The starting design is a 121-residue nanobody (VHH) modelled against the CBM20 domain of putative glycerophosphocholine phosphodiesterase GPCPD1 homolog 1 from Caenorhabditis elegans.

Target sequence: MDQDYKAHFKVFCSEVREWEKIHVVGSLPVLGEWNPRKSFPLTKSTDEENTFHAIVSVPSSIKEFNFRYIRVMYLDPSENNTSEPIMVLSKWETFNNARTCLIGVESQDGVARKNITDQFGS

Starting nanobody: EVQLVESGGGVVQPGGSLRLSCAASGFTISNLYVYWYRQAAGIERELIASIEEGDEIAYVKSVKGRFTISRDNSENTMYLQMNSLRAEDTGLYYCATIELDRRPGIAVYHWGQGTLVTVSS

This is the structural model for those sequences.
């Protein structure tokens, strides 16, 4: 039984290229502790154009966490023709402060949930 | 003053070679992520080569095997060696660095002004 919150990320990005993916990186271990290589992938919505989403479990002890969205690409490593592509940064959100999620518990049938809706770069 | 300055662009025939340089002043590139981007007319800048964490180097398929990204920390300069140039390589080439301050989650970008490469007979 999972006692965590479910953080529902939803981000709009019309600038994402067909060869790019959207990830979320942030202060939590599940968000990679700001290491882009450990960021959490978002999935492109089938229902809404240029919209990406993910559901991330957050420990109930966490009251606040910080995050940003990033665009990533998968490139070929220079030395090894048999290696899988590696993830590299394409674009990091550049406005001044990281986004903050303050966890106010919105219990619904015993499942805490937080909805986060953003636009990439703003 | 903090600057990245590209040089080495020019006109070259197909099959030719150029070496682009990107010199940094006012900051040190040795621990930063470093990149080359290319911009063809009417298109958004596109990443083509990278050096990231652990000096891991990667390329887009269209340049792998022909282009080599490198960094000389003693000269605070990054390079792009371009061989076997093709007409579709024509464009404005930008170097960039990203300084990540992981604790506050801030990325500081530095961009050059670009150097033009024209591949034509």
């Amino acid at each position: 039984m999972d006692q965590d919150y479910k953080a529902h990320f939803k981000v709009f990005c019309s600038e994402v290229r067909e060869w790019e993916k959207i990830h979320v990186v942030g202060s939590l271990p599940v968000l990679g502790e700001w290491n882009p290589r450990k960021s959490f992938p978002l999935t492109k919505s089938t229902d809404e154009e240029n919209t990406f989403h993910a559901i991330v479990s957050v420990p109930s002890s966490i009251k606040e966490f910080n995050f940003r969205y990033i665009r990533v690409m998968y490139l070929d490593p220079s030395e090894n023709n048999t290696s899988e592509p590696i993830m590299v940064l394409s674009k990091w959100e550049t406005f001044n402060n990281a986004r903050t999620c303050l966890i106010g518990v919105e219990s619904q049938d015993g499942v805490a949930r937080k909805n986060i809706t953003d636009q990439f770069g703003s | 003053e903090v600057q990245l300055v590209e040089s080495g662009g020019g006109v070259v025939q197909p099959g030719g070679s150029l070496r682009l340089s990107c010199a940094a002043s006012g900051f040190t590139i040795s621990n930063l992520y470093v990149y080359w981007y290319r911009q063809a007319a009417g298109i958004e800048r596109e990443l083509i080569a990278s050096i990231e964490e652990g000096d891991e180097i990667a390329y887009v398929k269209s340049v792998k095997g022909r282009f080599t990204i490198s960094r000389d920390n003693s000269e605070n300069t990054m390079y792009l060696q371009m061989n076997s140039l093709r007409a579709e390589d024509t464009g404005l080439y930008y170097c960039a660095t990203i300084e990540l301050d992981r604790r506050p989650g801030i990325a500081v970008y530095h961009w050059g002004q670009g150097t033009l490469v024209t591949v034509s007979s």

Every structure and binding outcome described here is a computational prediction, not a measurement. Residues are numbered sequentially along each chain, not by an antibody scheme.

The binder's CDR2 forms backbone hydrogen bonds with target D76 and S78, while its E52 and E56 make salt bridges with target R37. In CDR1, Y33 rests against target L89. CDR3 covers an aromatic patch, with L100, A107 and Y109 against target W92 and R102 against target W34. The framework adds nonpolar contacts and salt bridges. This design is the initial baseline, and changes carry forward only when a trial improves on the baseline.

Trial 1 introduces Y33W and P104Y, and predicted binding is stronger. The larger ring at CDR1 position 33 lies against target P36 instead of L89, while Y104 in CDR3 only grazes target W34 and A98. Framework E44 also gains a salt bridge with target K91. The separate effects of the changes are unresolved, and both enter the baseline.

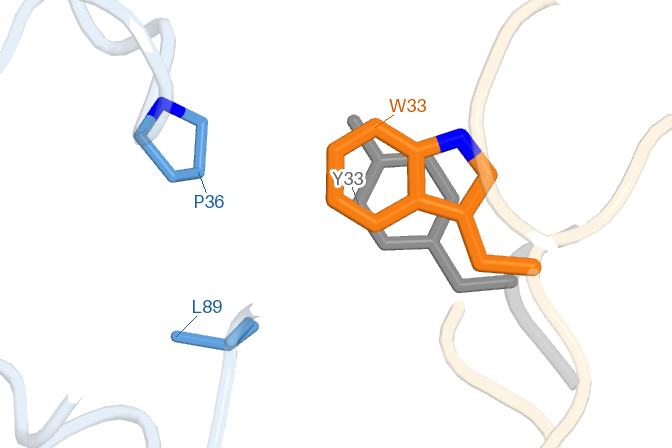
Y33W is shown with the old side chain in gray, the new one in orange, and target P36 and L89 in blue. Here and below, any dashes link polar atoms that lie close in one sampled model; the discussion ignores those that don't recur across predictions.

In trial 2, V108T and Y109E make the modelled interaction slightly weaker. CDR3 position 108 has no lasting contact in either form. Glutamate at 109 meets target T94 but gives up the tyrosine's packing and hydrogen bond with target W92, a plausible source of the loss.

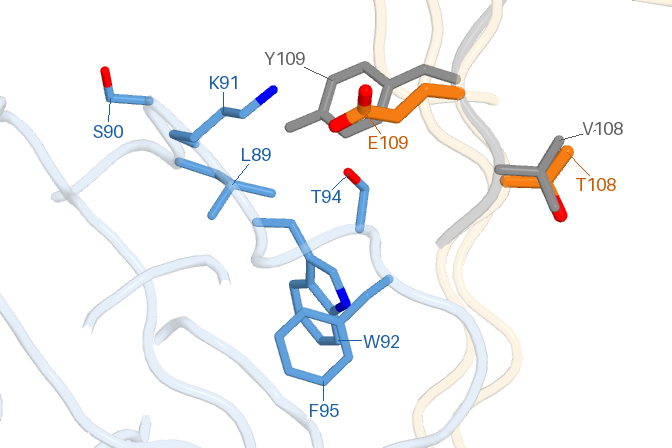
Y109E and V108T appear beside target K91, W92 and T94.

Trial 3, E52S with A107G, is predicted to be neutral. Serine in CDR2 replaces the salt bridge to target R37 with a hydrogen bond and releases target V88 and L89, which binder W33 and Y35 take up, perhaps in compensation. Glycine in CDR3 loses close contact with target W92. The baseline stands.

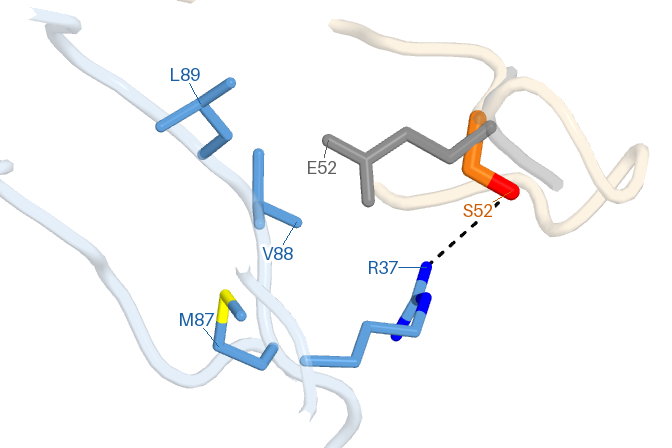
E52S is drawn with target R37, V88 and L89.

Trial 4 pairs I57P with V108I and leaves predicted binding about the same. Proline in CDR2 keeps the backbone hydrogen bond with target S78 without the isoleucine's packing, suggesting that this side chain matters little. Binder position 108 still makes no stable contact. Neither change is kept.

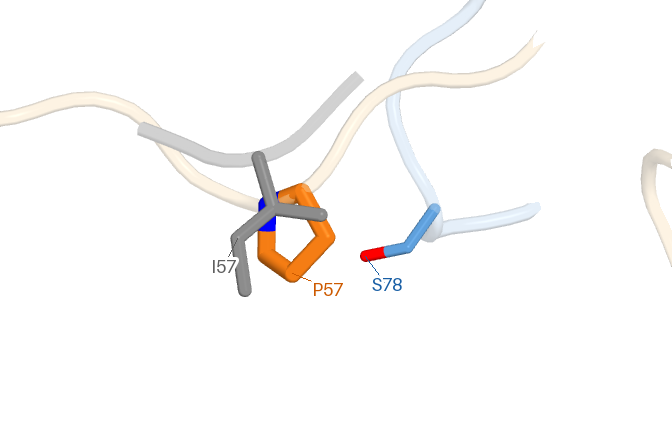
I57P is shown next to target S78.

Trial 5, with R102L and A107G in CDR3, outperforms the baseline in silico. Leucine retains contact with target W34 but not N35, offering a nonpolar surface that may suit the tryptophan ring. Glycine loosens contact with target W92, against which binder I98 now settles. A107G also featured in neutral trial 3, but neither change is tested alone. Both carry forward.

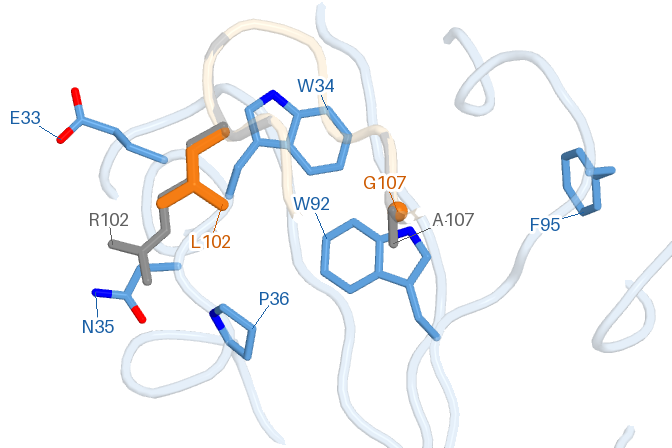
R102L and A107G appear with target W34, N35 and W92.

Trial 6 combines E52S, E53D, V108T and Y109E, and the modelled interaction gets slightly stronger. Binder S52 trades its salt bridge with target R37 for a hydrogen bond, while D53 forms a salt bridge to that arginine which E53 lacked. Binder W33 and Y35 again take over at target V88 and L89. Binder E109 leaves target W92 and T94 to pair with the neighbouring K91, and binder T108 stays unengaged.

Matching acids to these basic target residues may explain the gain. E53D is the only change not tried before, but the background also differs, so it cannot take sole credit. All four join the baseline.

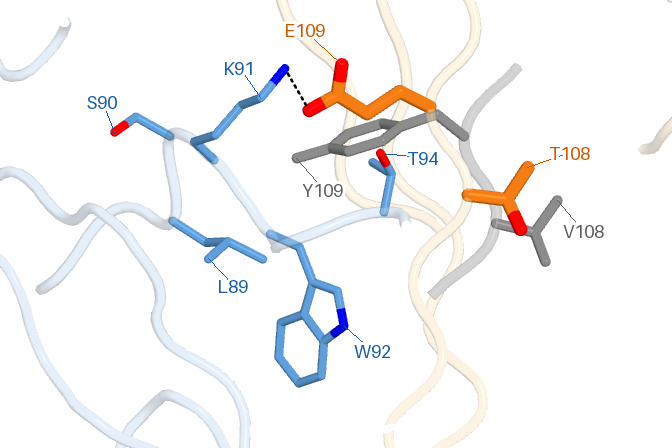
Y109E and V108T are drawn alongside target S90, K91 and W92.

Trial 7 applies the reversions L102R and G107A, with little effect on predicted binding. Alanine regains target W92, and arginine regains target N35 but brings its positive charge near target R37. These effects may offset each other, and the advantage seen in trial 5 appears to depend on context. The baseline keeps L102 and G107.

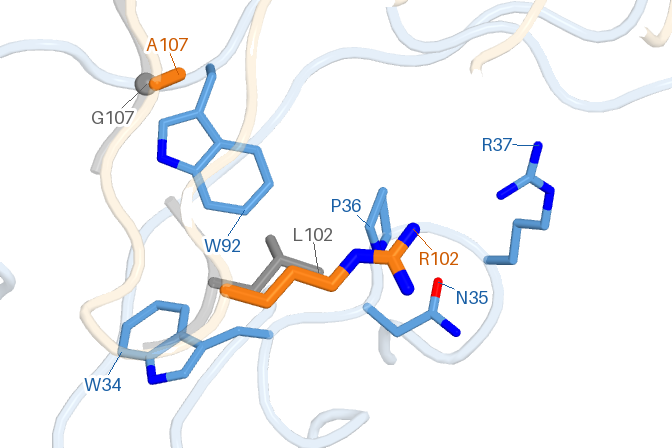
L102R and G107A are shown with target W34, N35, R37 and W92.

In trial 8, G54L and I57P are predicted to be neutral. Leucine in CDR2 lies against target R37, which glycine only brushed, while proline this time loses both the backbone hydrogen bond and the packing with target S78. Gain and loss may cancel, and neither change is adopted.

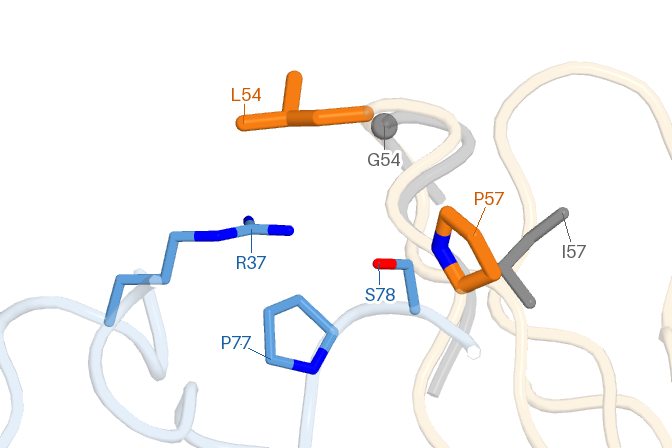
I57P and G54L appear near target R37, P77 and S78.

Trial 9, L102Y with Y104S, matches the baseline in silico. Tyrosine at 102 exchanges target W34 for N35 and P36 and hydrogen bonds to target R37, without net benefit. Serine at 104 is as peripheral as the tyrosine it replaces, suggesting that a ring there is dispensable. The baseline is unchanged.

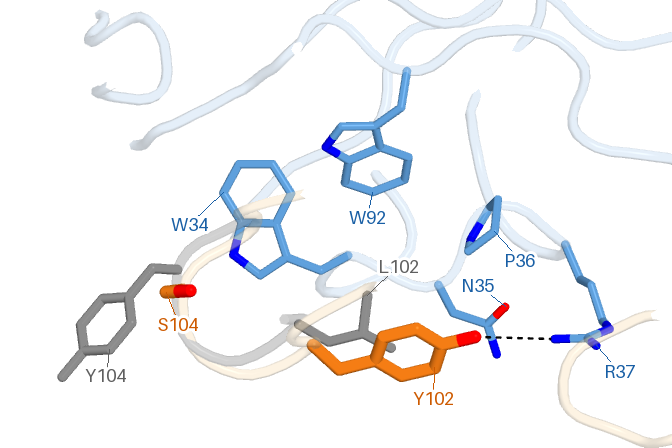
L102Y and Y104S are drawn with target W34, N35, P36 and R37.

With I57A and L102Y in trial 10, the modelled interaction stays about as strong. Alanine loses the hold on target S78, and tyrosine again moves from target W34 to N35 and P36. Binder S52 and E56 release target R37, but framework K61 gains a salt bridge with target D76, possibly compensating. Neither change carries forward.

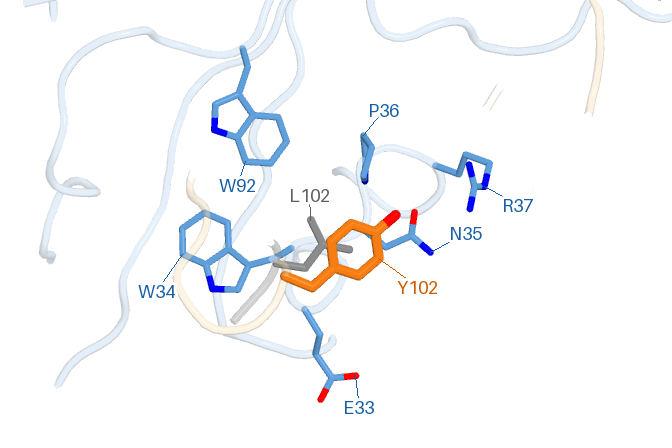
L102Y is shown beside target W34, N35 and P36.

Trial 11 makes W33M and E109Y, and predicted binding is weaker. Tryptophan covered target V88 and L89, whereas the flexible methionine finds no stable partner. Tyrosine at 109 swaps the salt bridge with target K91 for contacts with target W92 and T94. Binder S52, D53 and E56 all disengage from target R37, so the tryptophan may also support CDR2, although either change could contribute. Both are discarded.

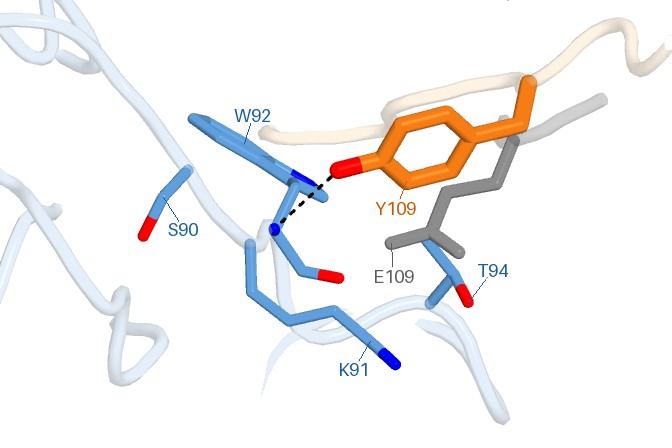
E109Y appears with target K91, W92 and T94.

Trial 12 tests L32A and I57P, which are neutral in silico. CDR1 position 32 has no lasting target contact before or after. Proline preserves the backbone hydrogen bond to target S78, and the lost isoleucine packing again seems to cost little. The baseline stands.

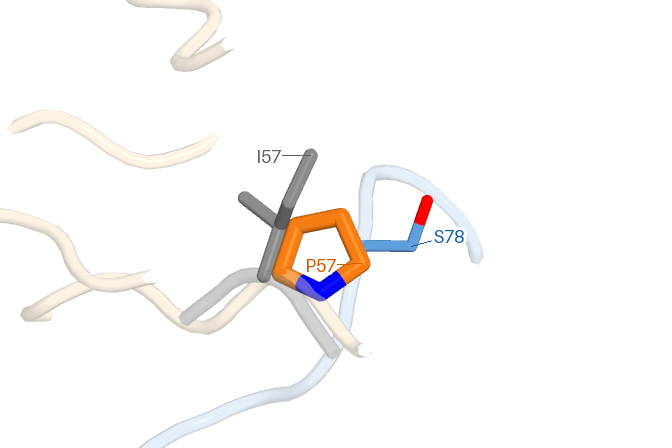
I57P is drawn beside target S78.

In trial 13, W33V and Y104M make the modelled interaction far weaker. The short valine loses target V88 and L89, and binder G105 loses its backbone hydrogen bond to target W92. Methionine at 104 only skims target W34, much as tyrosine did. Since position 104 tolerated serine, removal of the binder's tryptophan is the likelier cause. The pair is dropped.

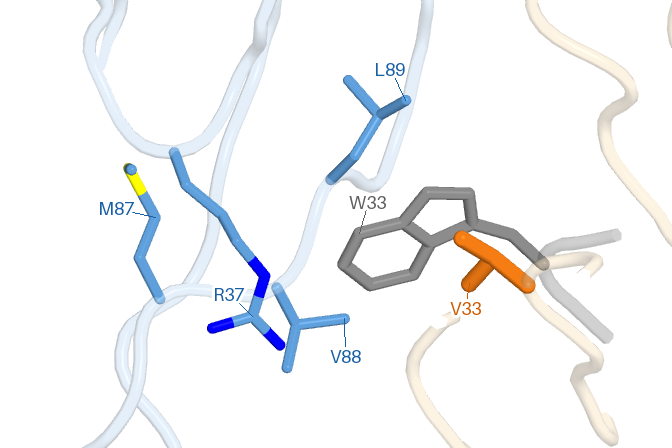
W33V is shown with target R37, V88 and L89.

Trial 14, G105W with E109Y, is predicted to be deleterious. Tryptophan in CDR3 adds contact with target W34 and keeps the backbone hydrogen bond to target R68, but loses the one to target W92. Tyrosine trades the salt bridge with target K91 for contact with target S90, and binder S52 and E56 release target R37. Bulk at 105 may distort the loop, but E109Y also featured in trial 11 and could account for the loss. Neither is retained.

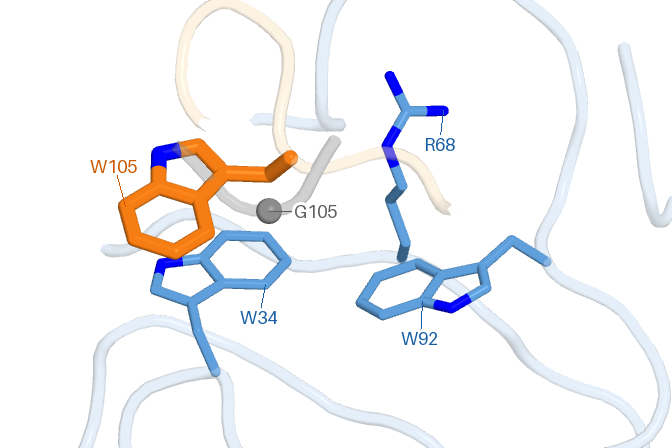
G105W appears among target W34, R68 and W92.

Trial 15 introduces Y104R and I106L, and predicted binding is essentially unchanged. Both CDR3 positions remain marginal, with 104 near target W34 and 106 near target R68, W92 and N96. New contacts from framework E46 to target R17 and W19 bring no evident benefit, and the baseline stays.

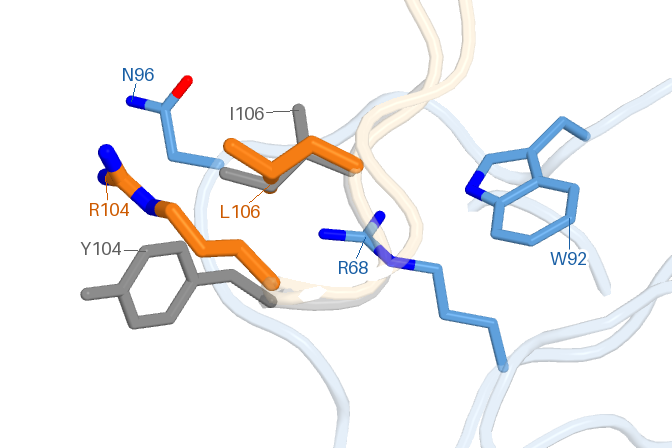
I106L and Y104R are drawn with target R68, W92 and N96.

Trial 16, carrying Y35I and L102M, slightly underperforms in silico. Isoleucine in CDR1 lacks the hydroxyl needed to keep the tyrosine's hydrogen bond to the backbone of target L89. Methionine holds target W34 and adds N35, so the missing hydrogen bond is the more plausible cost. Both changes are set aside.

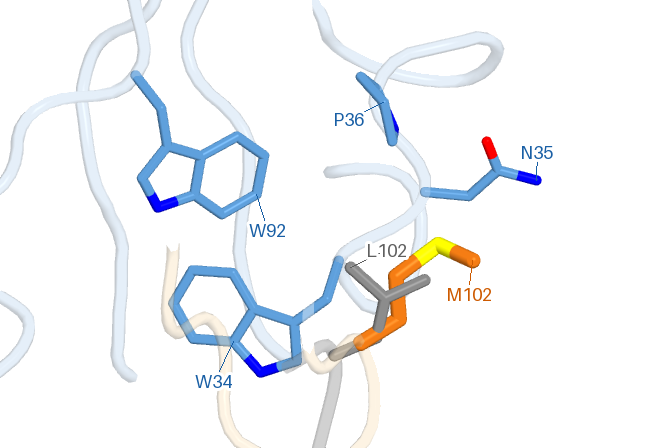
L102M is shown next to target W34 and N35.

Trial 17 combines W33Y, S52E, L102Y and G107A, and predicted binding is far weaker. Binder Y33 leaves target V88 and L89 and only brushes P36. Binder E52 meets target V88 but loses the hydrogen bond to target R37, and binder D53 loses its salt bridge too. In CDR3, Y102 spans target W34 through P36, and A107 contacts target W92. Those two changes appeared in neutral trials, which points toward positions 33 and 52 without separating them. None is kept.

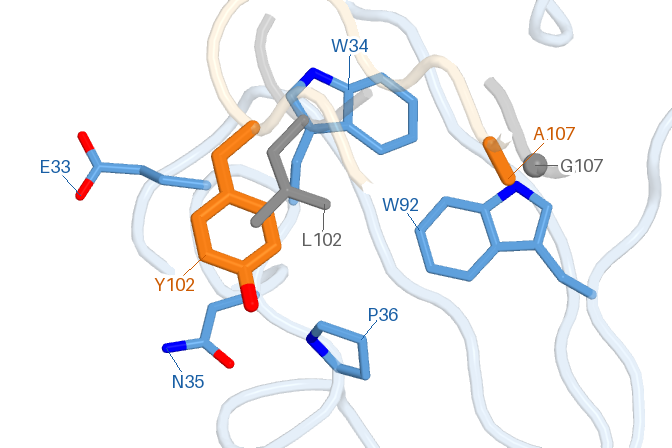
L102Y and G107A appear with target W34, N35, P36 and W92.

The best design overall is that of trial 6, which differs from the start by Y33W, E52S, E53D, R102L, P104Y, A107G, V108T and Y109E. Its predicted binding is far stronger than that of the starting design, and its interface is modelled with confidence.

Final nanobody: EVQLVESGGGVVQPGGSLRLSCAASGFTISNLWVYWYRQAAGIERELIASISDGDEIAYVKSVKGRFTISRDNSENTMYLQMNSLRAEDTGLYYCATIELDLRYGIGTEHWGQGTLVTVSS

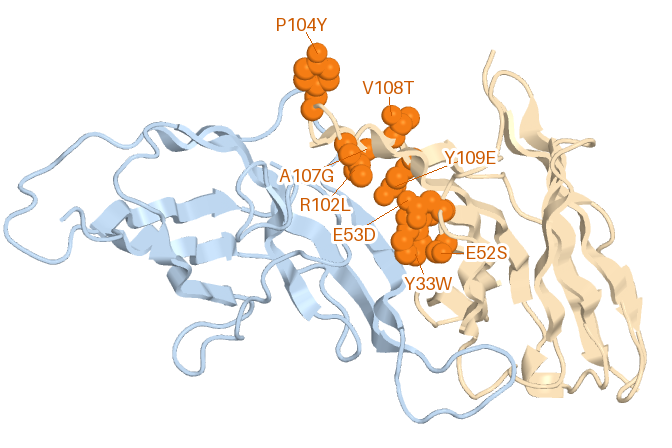
The final complex is shown with the target in pale blue, the binder in pale orange, and the side chains that differ from the start as orange spheres.

Against this target, the predictions favor tryptophan at binder position 33, covering the nonpolar strand residues V88 and L89 of the target, with binder Y35 hydrogen bonding to the same strand. They also favor a polar, acidic CDR2 cluster of S52, D53 and E56 around target R37. Binder positions 57 to 60 lie along target L75, S78 and I86, although the side chain at 57 is replaceable.

In CDR3, the favored arrangement has nonpolar I98 and L100 over target L89, with L100 also reaching target P36 and W92, though neither position is varied. It includes glycine at 105 for backbone hydrogen bonds to target R68 and W92 and, in the final background, glutamate at 109 facing target K91. Binder position 102 accepts several sizeable side chains, while 32, 104, 106 and 108 appear tolerant of the changes tried.

The predictions most clearly disfavor designs that replace binder W33 with a smaller residue. More tentatively, they argue against adding bulk at 105, removing the hydrogen bond donor at 35, and giving up the salt bridges to target R37 and K91 together.